# Fitting a nanobody to UPF0235 protein E3J66_05750

How does a binder cover greasy side chains without stranding the polar groups beside them? This site on UPF0235 protein E3J66_05750 mixes hydrophobic strand and helix residues with charged loops and exposed backbone, so burying it has both rewards and costs.

Target sequence: MKIEVKVKPNSKTEEVSQEGDSLMVKVKQPPKEGRANQAVIRLLAQHFGVPQSQVTILSGLRNKNKIIEVLER

Starting nanobody: QLQLVESGGGLVQAGGSMRLSCAASRNVNNFLMGWHRQAPGKQRELVAKIIIYFAEYADSVKGRFTISRDNTKNTVYLQMNSLKVEDTAVYYCAAYDFPTKERYWGQGTQVTVSS

The two are predicted to dock like this:
Amino acid sequence: MKIEVKVKPNSKTEEVSQEGDSLMVKVKQPPKEGRANQAVIRLLAQHFGVPQSQVTILSGLRNKNKIIEVLER
Amino acid sequence: QLQLVESGGGLVQAGGSMRLSCAASRNVNNFLMGWHRQAPGKQRELVAKIIIYFAEYADSVKGRFTISRDNTKNTVYLQMNSLKVEDTAVYYCAAYDFPTKERYWGQGTQVTVSS
């Protein structure tokens, strides 16, 4: 199942919330690809109750807009 | 346990529209919800699925069918437009629980499209 998320890096809090037709993911980490991306995977895995291995970043239209796959294993 | 109850099926003319409903017995906000269909003598096939507000569709229904949900009613809908005779099937609501990997099915509702 593919979803689109907006990432807000350098946030004071960690949060997964709906924003209109998109999912907002707030992470504390800086917008460096490896660190913010790891936090996004962790937070989305927690949100869906799946192992992190079932959450994959497929692409981003911009650094902050990402296409995510959540596996239905 | 989770129970799913479909409604809204019936007879409709080709080119017509119909809306199916699936009422869940409890909160399903984090479930992958979906509609599947089975025509006589054929295998059950995915029609549409939704998680949160993100939807995916079978190619055969893209642009004609819309899956949606109302979280306040624990209900999922399938709006079917521009119906064709080949859309004739029993339509099943499904729910998939990501943590437990369990899948739940409704009893199905018949949709018959006449020419």
């Amino acid at each position: 199942m593919k979803i689109e998320v907006k990432v807000k890096p350098n946030s004071k809090t960690e949060e997964v919330s709906q924003e209109g037709d998109s999912l907002m993911v707030k992470v504390k980490q800086p917008p460096k690809e490896g660190r913010a991306n790891q936090a996004v995977i962790r937070l989305l895995a927690q949100h869906f109750g799946v192992p992190q291995s079932q959450v994959t970043i497929l692409s981003g239209l911009r650094n902050k807009n990402k296409i995510i796959e959540v596996l239905e294993r | 346990q989770l129970q799913l109850v479909e409604s809204g099926g019936g007879l409709v003319q080709a080119g017509g529209s119909m809306r199916l409903s699936c009422a869940a017995s409890r909160n399903v906000n984090n479930f992958l919800m979906g509609w599947h269909r089975q025509a006589p003598g054929k295998q059950r096939e995915l029609v549409a699925k939704i998680i949160i507000y993100f939807a995916e569709y079978a190619d055969s229904v893209k642009g004609r069918f819309t899956i949606s949900r109302d979280n306040t009613k624990n209900t999922v809908y399938l709006q079917m437009n521009s119906l064709k005779v080949e859309d004739t099937a029993v339509y099943y609501c499904a729910a998939y629980d990501f943590p437990t990997k369990e899948r739940y099915w409704g009893q199905g509702t018949q949709v018959t499209v006449s020419s």

All structures and effects here are computed rather than measured, with each effect drawn from a comparison of predicted interfaces. Each candidate is compared with the reference, the best design so far. Mutations are always in the binder, and numbering is sequential along each chain.

## p.Ile51Leu + p.Tyr96Ala

Q: Ile51 in CDR2 rests on target Met1 and Phe48, while Tyr96 in CDR3 hydrogen-bonds to the backbone of target Glu72 and Arg73. What if they become leucine and alanine?

A: The calculation strongly disfavors the pair and finds no reliable binding arrangement. Neither mutation can be blamed from this candidate alone.

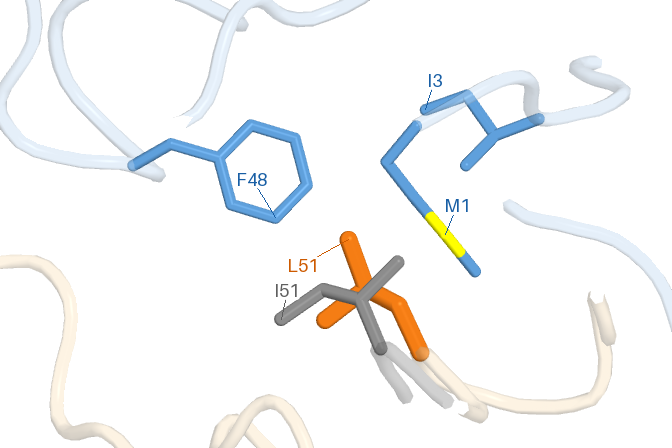
Mutation p.Ile51Leu near target Met1, Ile3 and Phe48, with the old side chain gray, the new orange and the target blue. Only one of the repeated predictions is pictured each time, with dashes for its possible hydrogen bonds; the description keeps to bonds found in a majority of the models.

## p.Phe54Tyr + p.Tyr96Thr

Q: Phe54 in CDR2 lies against target Ile3, Glu4 and Leu23. What if it gains a hydroxyl while Tyr96, at the target's C-terminus, becomes threonine?

A: A large predicted loss follows, and the complex cannot be modelled confidently. Either mutation could be responsible.

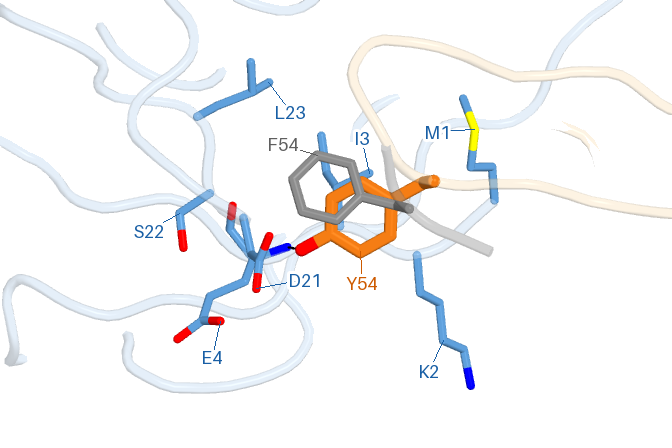
Mutation p.Phe54Tyr near target Ile3, Glu4 and Leu23.

## p.Phe54Ile

Q: How does isoleucine fare in place of the ring against target Ile3, Glu4 and Leu23?

A: It is expected to hurt badly, leaving the binder's placement uncertain. A side chain that branches close to the backbone may fit poorly beside the target strand.

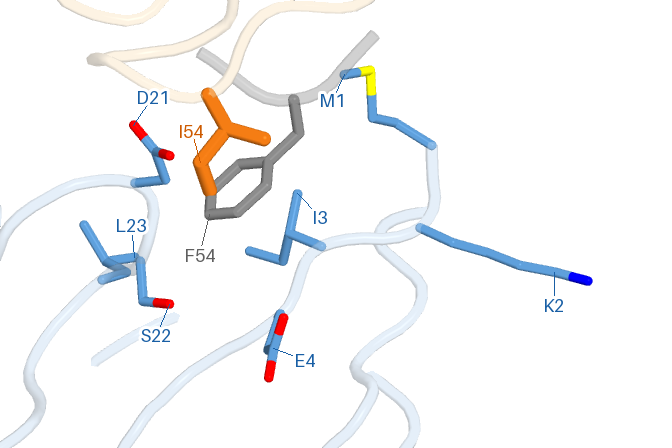
Mutation p.Phe54Ile near target Ile3, Glu4 and Leu23.

## p.Tyr96Thr

Q: Besides its hydrogen bonds, Tyr96 leans on target Glu72. What does threonine alone do here?

A: The predicted effect is strongly negative, with no convincing complex. Threonine keeps a hydroxyl but is probably too short to reach the target backbone.

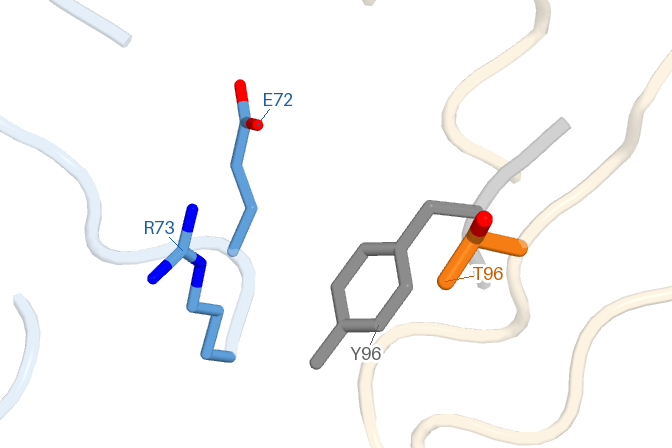
Mutation p.Tyr96Thr near target Glu72 and Arg73.

## p.Tyr96Ala + p.Lys101Arg

Q: Tyr96 holds the target's last two residues, and Lys101 in CDR3 touches target Arg73. What if they become alanine and arginine?

A: This is expected to be a much weaker binder, and it finds no dependable placement. Every candidate lacking Tyr96 shares this result, making its removal the likely cause.

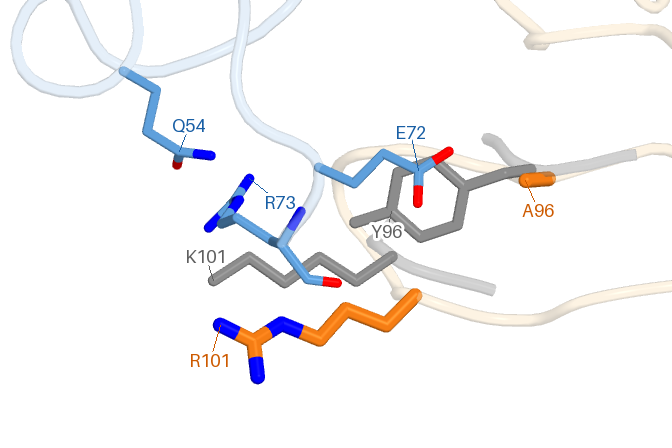
Mutations p.Tyr96Ala + p.Lys101Arg with target Gln54, Glu72 and Arg73.

## p.Ile51Leu

Q: The starting design is still the reference. What if only Ile51, on target Met1 and Phe48, becomes leucine?

A: This is a predicted gain and becomes the reference. Leu51 keeps both partners and adds target Ile3 and Val70, suggesting that moving the branch outward fills the hydrophobic patch better. Binder Asn30 gains a hydrogen bond to target His47, although Ile52 and Phe54 lose contact with target Leu23.

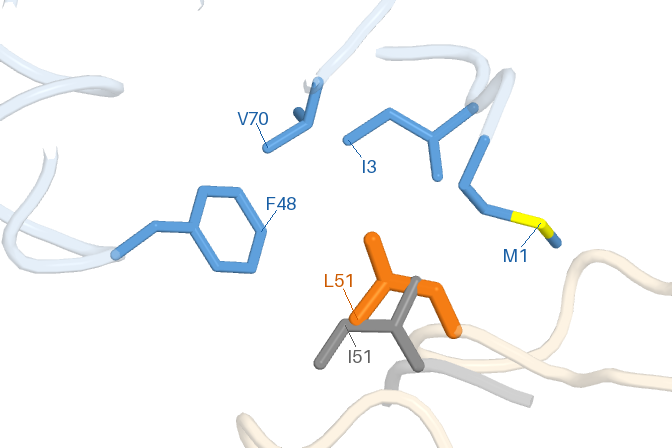
Mutation p.Ile51Leu near target Met1, Ile3, Phe48 and Val70.

## p.Tyr53Lys + p.Pro99Thr

Q: Tyr53 in CDR2 now meets target Gly20 and Asp21, and Pro99 in CDR3 meets target Gly49. What do lysine and threonine bring?

A: Together they are expected to hurt. Lys53 touches target Asp21 without forming a salt bridge, and Thr99 hydrogen-bonds to the backbone of target Phe48. Losses elsewhere may outweigh this: Leu51 leaves target Val70, and Tyr96 loses its bond to target Arg73.

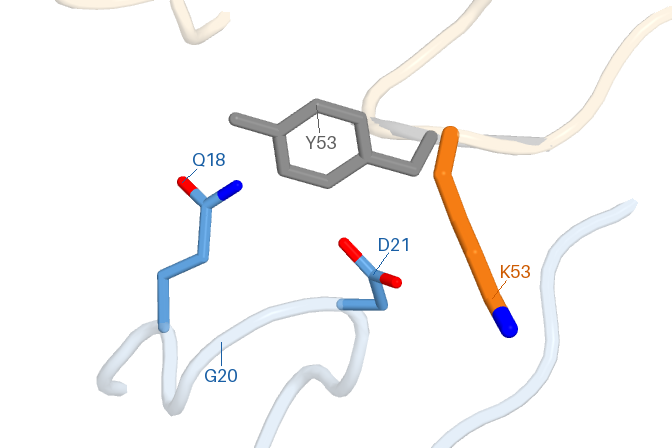
Mutation p.Tyr53Lys near target Gln18, Gly20 and Asp21.

## p.Phe54Ser

Q: Phe54 still covers target Ile3 and Glu4. What happens with small, polar serine?

A: The calculation favors it, and it joins the reference. Ser54 keeps touching target Ile3 and hydrogen-bonds to the backbone of target Glu4, while Tyr53 gains a bond to target Gln18. The strand's exposed backbone plausibly prefers a polar partner.

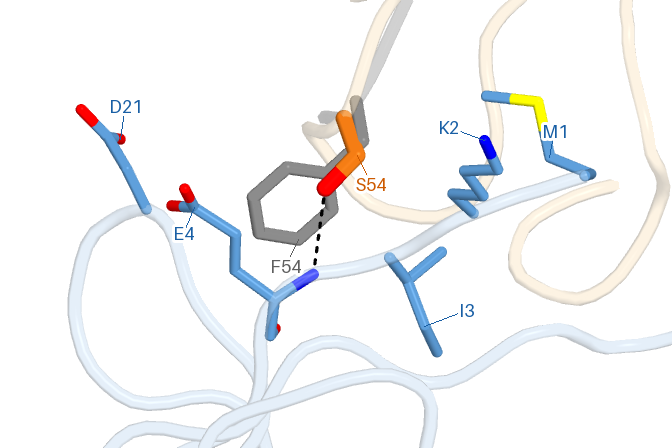
Mutation p.Phe54Ser near target Ile3 and Glu4.

## p.Leu51Tyr + p.Pro99Leu

Q: Leu51 nestles among target Met1, Ile3, Phe48 and Val70, whereas Pro99 only grazes target Phe48 and Gly49. What if they become tyrosine and leucine?

A: The predicted loss is large, and no trustworthy complex emerges. Tyrosine may overfill the hydrophobic patch, though removing proline could also unsettle CDR3.

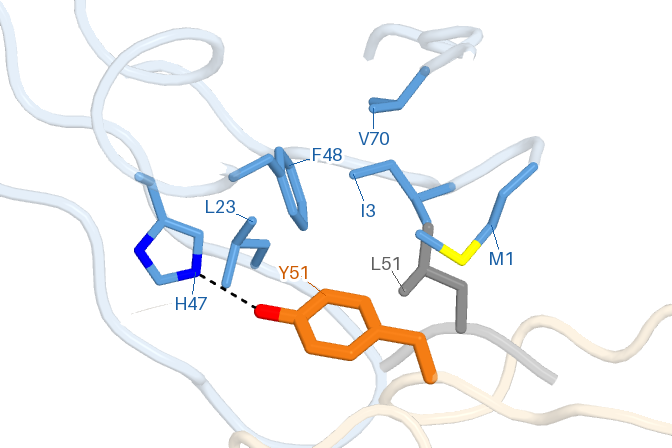
Mutation p.Leu51Tyr near target Met1, Ile3, Phe48 and Val70.

## p.Tyr53Gly

Q: Tyr53 hydrogen-bonds to target Gln18 and touches target Asp21. What if its side chain is removed?

A: Removal is expected to help, and Gly53 is carried forward. It hardly contacts either residue, but neighboring Ile52 regains target Gln18. Glycine's small size or backbone freedom may let CDR2 settle more comfortably.

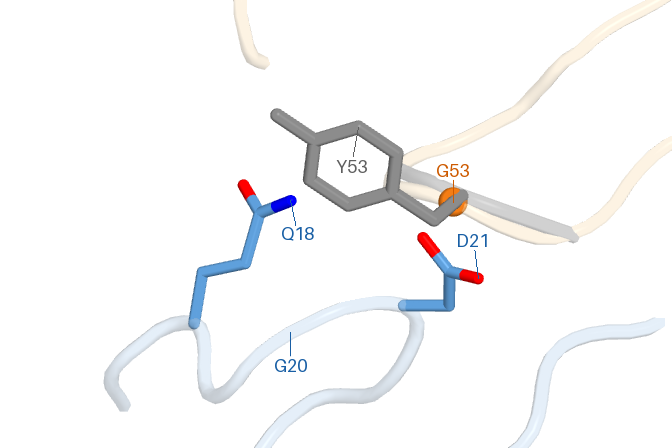
Mutation p.Tyr53Gly near target Gln18, Gly20 and Asp21.

## p.Gly53Met

Q: Gly53 only brushes target Gln18 and Asp21. How does flexible methionine compare?

A: The calculation disfavors it. Met53 reaches target Asp21, but binder framework residue Asn71 loses its hydrogen bond to target Gln18, and Phe98 leaves target Leu71. Added bulk may shift the binder.

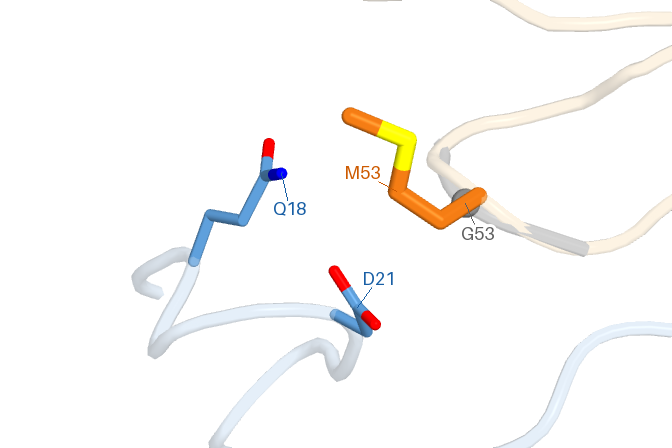
Mutation p.Gly53Met near target Gln18 and Asp21.

## p.Ile52Asp

Q: Ile52 in CDR2 sits against target Gln18, Ser22, Leu23 and Phe48. What does aspartate do there?

A: It is expected to hurt greatly, and the binder has no reliable position. Burying a charge against leucine and phenylalanine is probably costly, because they cannot replace the water it sheds.

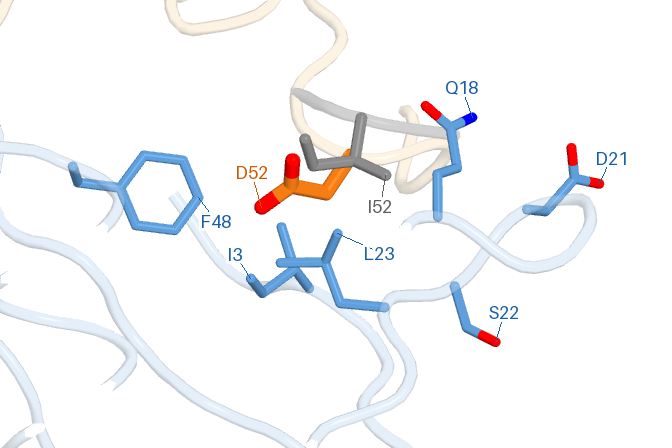
Mutation p.Ile52Asp laid onto the reference's pose, near target Gln18, Ser22, Leu23 and Phe48.

## p.Ser54Gln + p.Lys101Arg

Q: Ser54 engages target Ile3 and the Glu4 backbone, while Lys101 lies along target Arg73. What if they become glutamine and arginine?

A: The predicted effect is positive, and both enter the reference. Gln54 spans target Lys2, Ile3 and Glu4 and hydrogen-bonds to the backbone of target Asp21. Arg101 stays on target Arg73, and Tyr96 switches its backbone bond from target Glu72 to Arg73. Glutamine's reach is a plausible explanation, but neither mutation is tested alone.

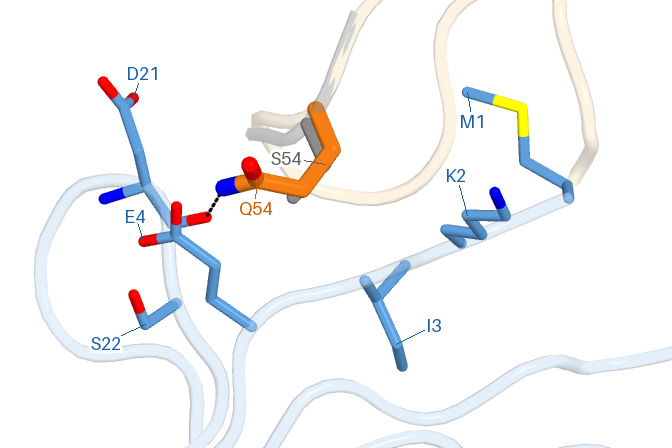
Mutation p.Ser54Gln near target Lys2, Ile3, Glu4 and Asp21.

## p.Asn30His

Q: Asn30 in CDR1 hydrogen-bonds to target His47 and touches target Phe48. What if its amide becomes a histidine ring?

A: The result is a predicted loss. His30 scarcely meets either helix residue, so the ring apparently cannot reproduce the amide's bonding geometry.

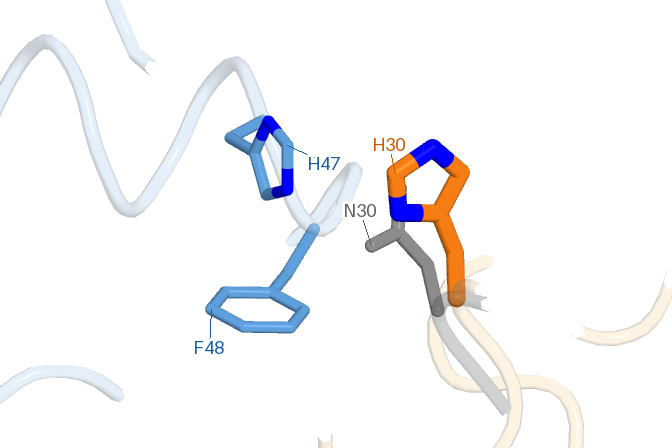
Mutation p.Asn30His near target His47 and Phe48.

## p.Gly53Leu

Q: Gly53 now skims only target Asp21. What happens with leucine?

A: This is expected to be a far weaker binder. Leu53 contacts target Asp21, but binder Asn30, Ile52 and Gln54 lose target Phe48, Ser22 and Lys2, respectively. The side chain seems to displace its neighbors.

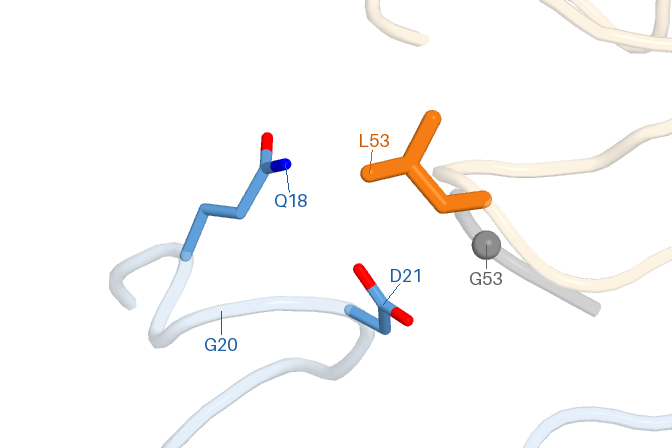
Mutation p.Gly53Leu near target Gln18, Gly20 and Asp21.

## p.Gln54His + p.Pro99Lys

Q: Gln54 links the target's first strand to its Asp21 backbone, and Pro99 lightly touches target Phe48 and Gly49. How do histidine and lysine compare?

A: The predicted effect is about neutral, so the reference stays. His54 keeps target Lys2 and Ile3 but lacks the hydrogen bond, and binder Lys49 loses its salt bridge to target Glu72. New contacts may compensate: Lys99 meets target Gly49, and Phe98 meets target Leu71.

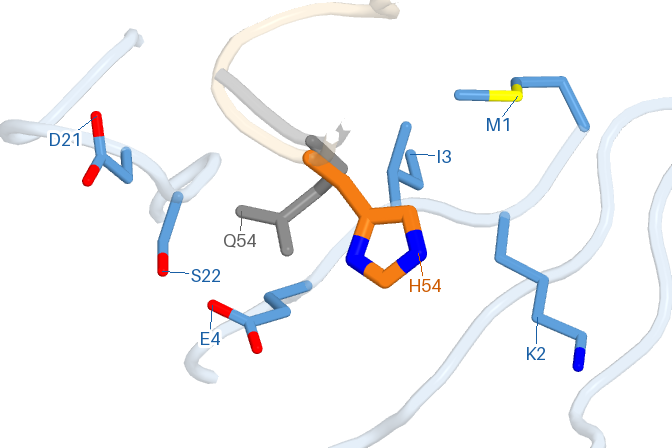
Mutation p.Gln54His near target Lys2, Ile3, Glu4 and Asp21.

## p.Gly53Arg

Q: Gly53 makes only faint contact with acidic target Asp21. What does positively charged arginine do?

A: It is strongly disfavored by the calculation. Arg53 touches the aspartate without a salt bridge, while binder Ile52, Gln54 and Asn71 lose target Ser22, Lys2 and Gln18, respectively. Crowding or lost flexibility probably outweighs any charge attraction.

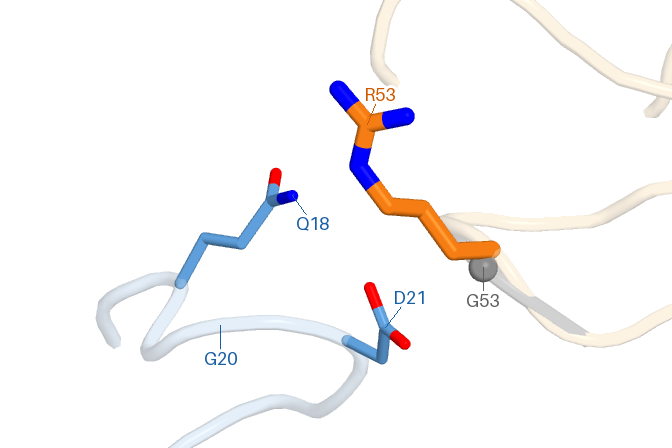
Mutation p.Gly53Arg near target Gln18, Gly20 and Asp21.

## What this target wants from a binder

The best design carries p.Ile51Leu + p.Tyr53Gly + p.Phe54Gln + p.Lys101Arg and is expected to be a much stronger binder than the start.

Final sequence: QLQLVESGGGLVQAGGSMRLSCAASRNVNNFLMGWHRQAPGKQRELVAKILIGQAEYADSVKGRFTISRDNTKNTVYLQMNSLKVEDTAVYYCAAYDFPTRERYWGQGTQVTVSS

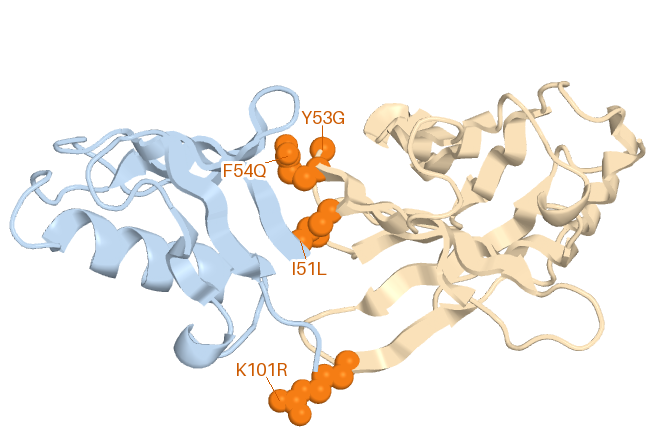
The whole final complex, with the target pale blue, the binder pale orange and side chains that differ from the start as orange spheres.

The predictions favor an aliphatic center, with binder Leu51 and Ile52 covering target Met1, Ile3, Leu23, Phe48 and Val70. Beside it, they favor glycine at binder position 53 and a polar residue at 54, such as serine or, alongside Arg101, glutamine.

Around that center, they favor keeping Tyr96 on the target's C-terminal backbone and Asn30 on target His47. Binder Leu32 and Phe98 add packing, and binder Lys49 and Arg103 form salt bridges with target Glu72, though no candidate tests these four.

The predictions argue against shortening Tyr96, and against aspartate at binder position 52, bulky side chains at 53, isoleucine at 54 and histidine at 30.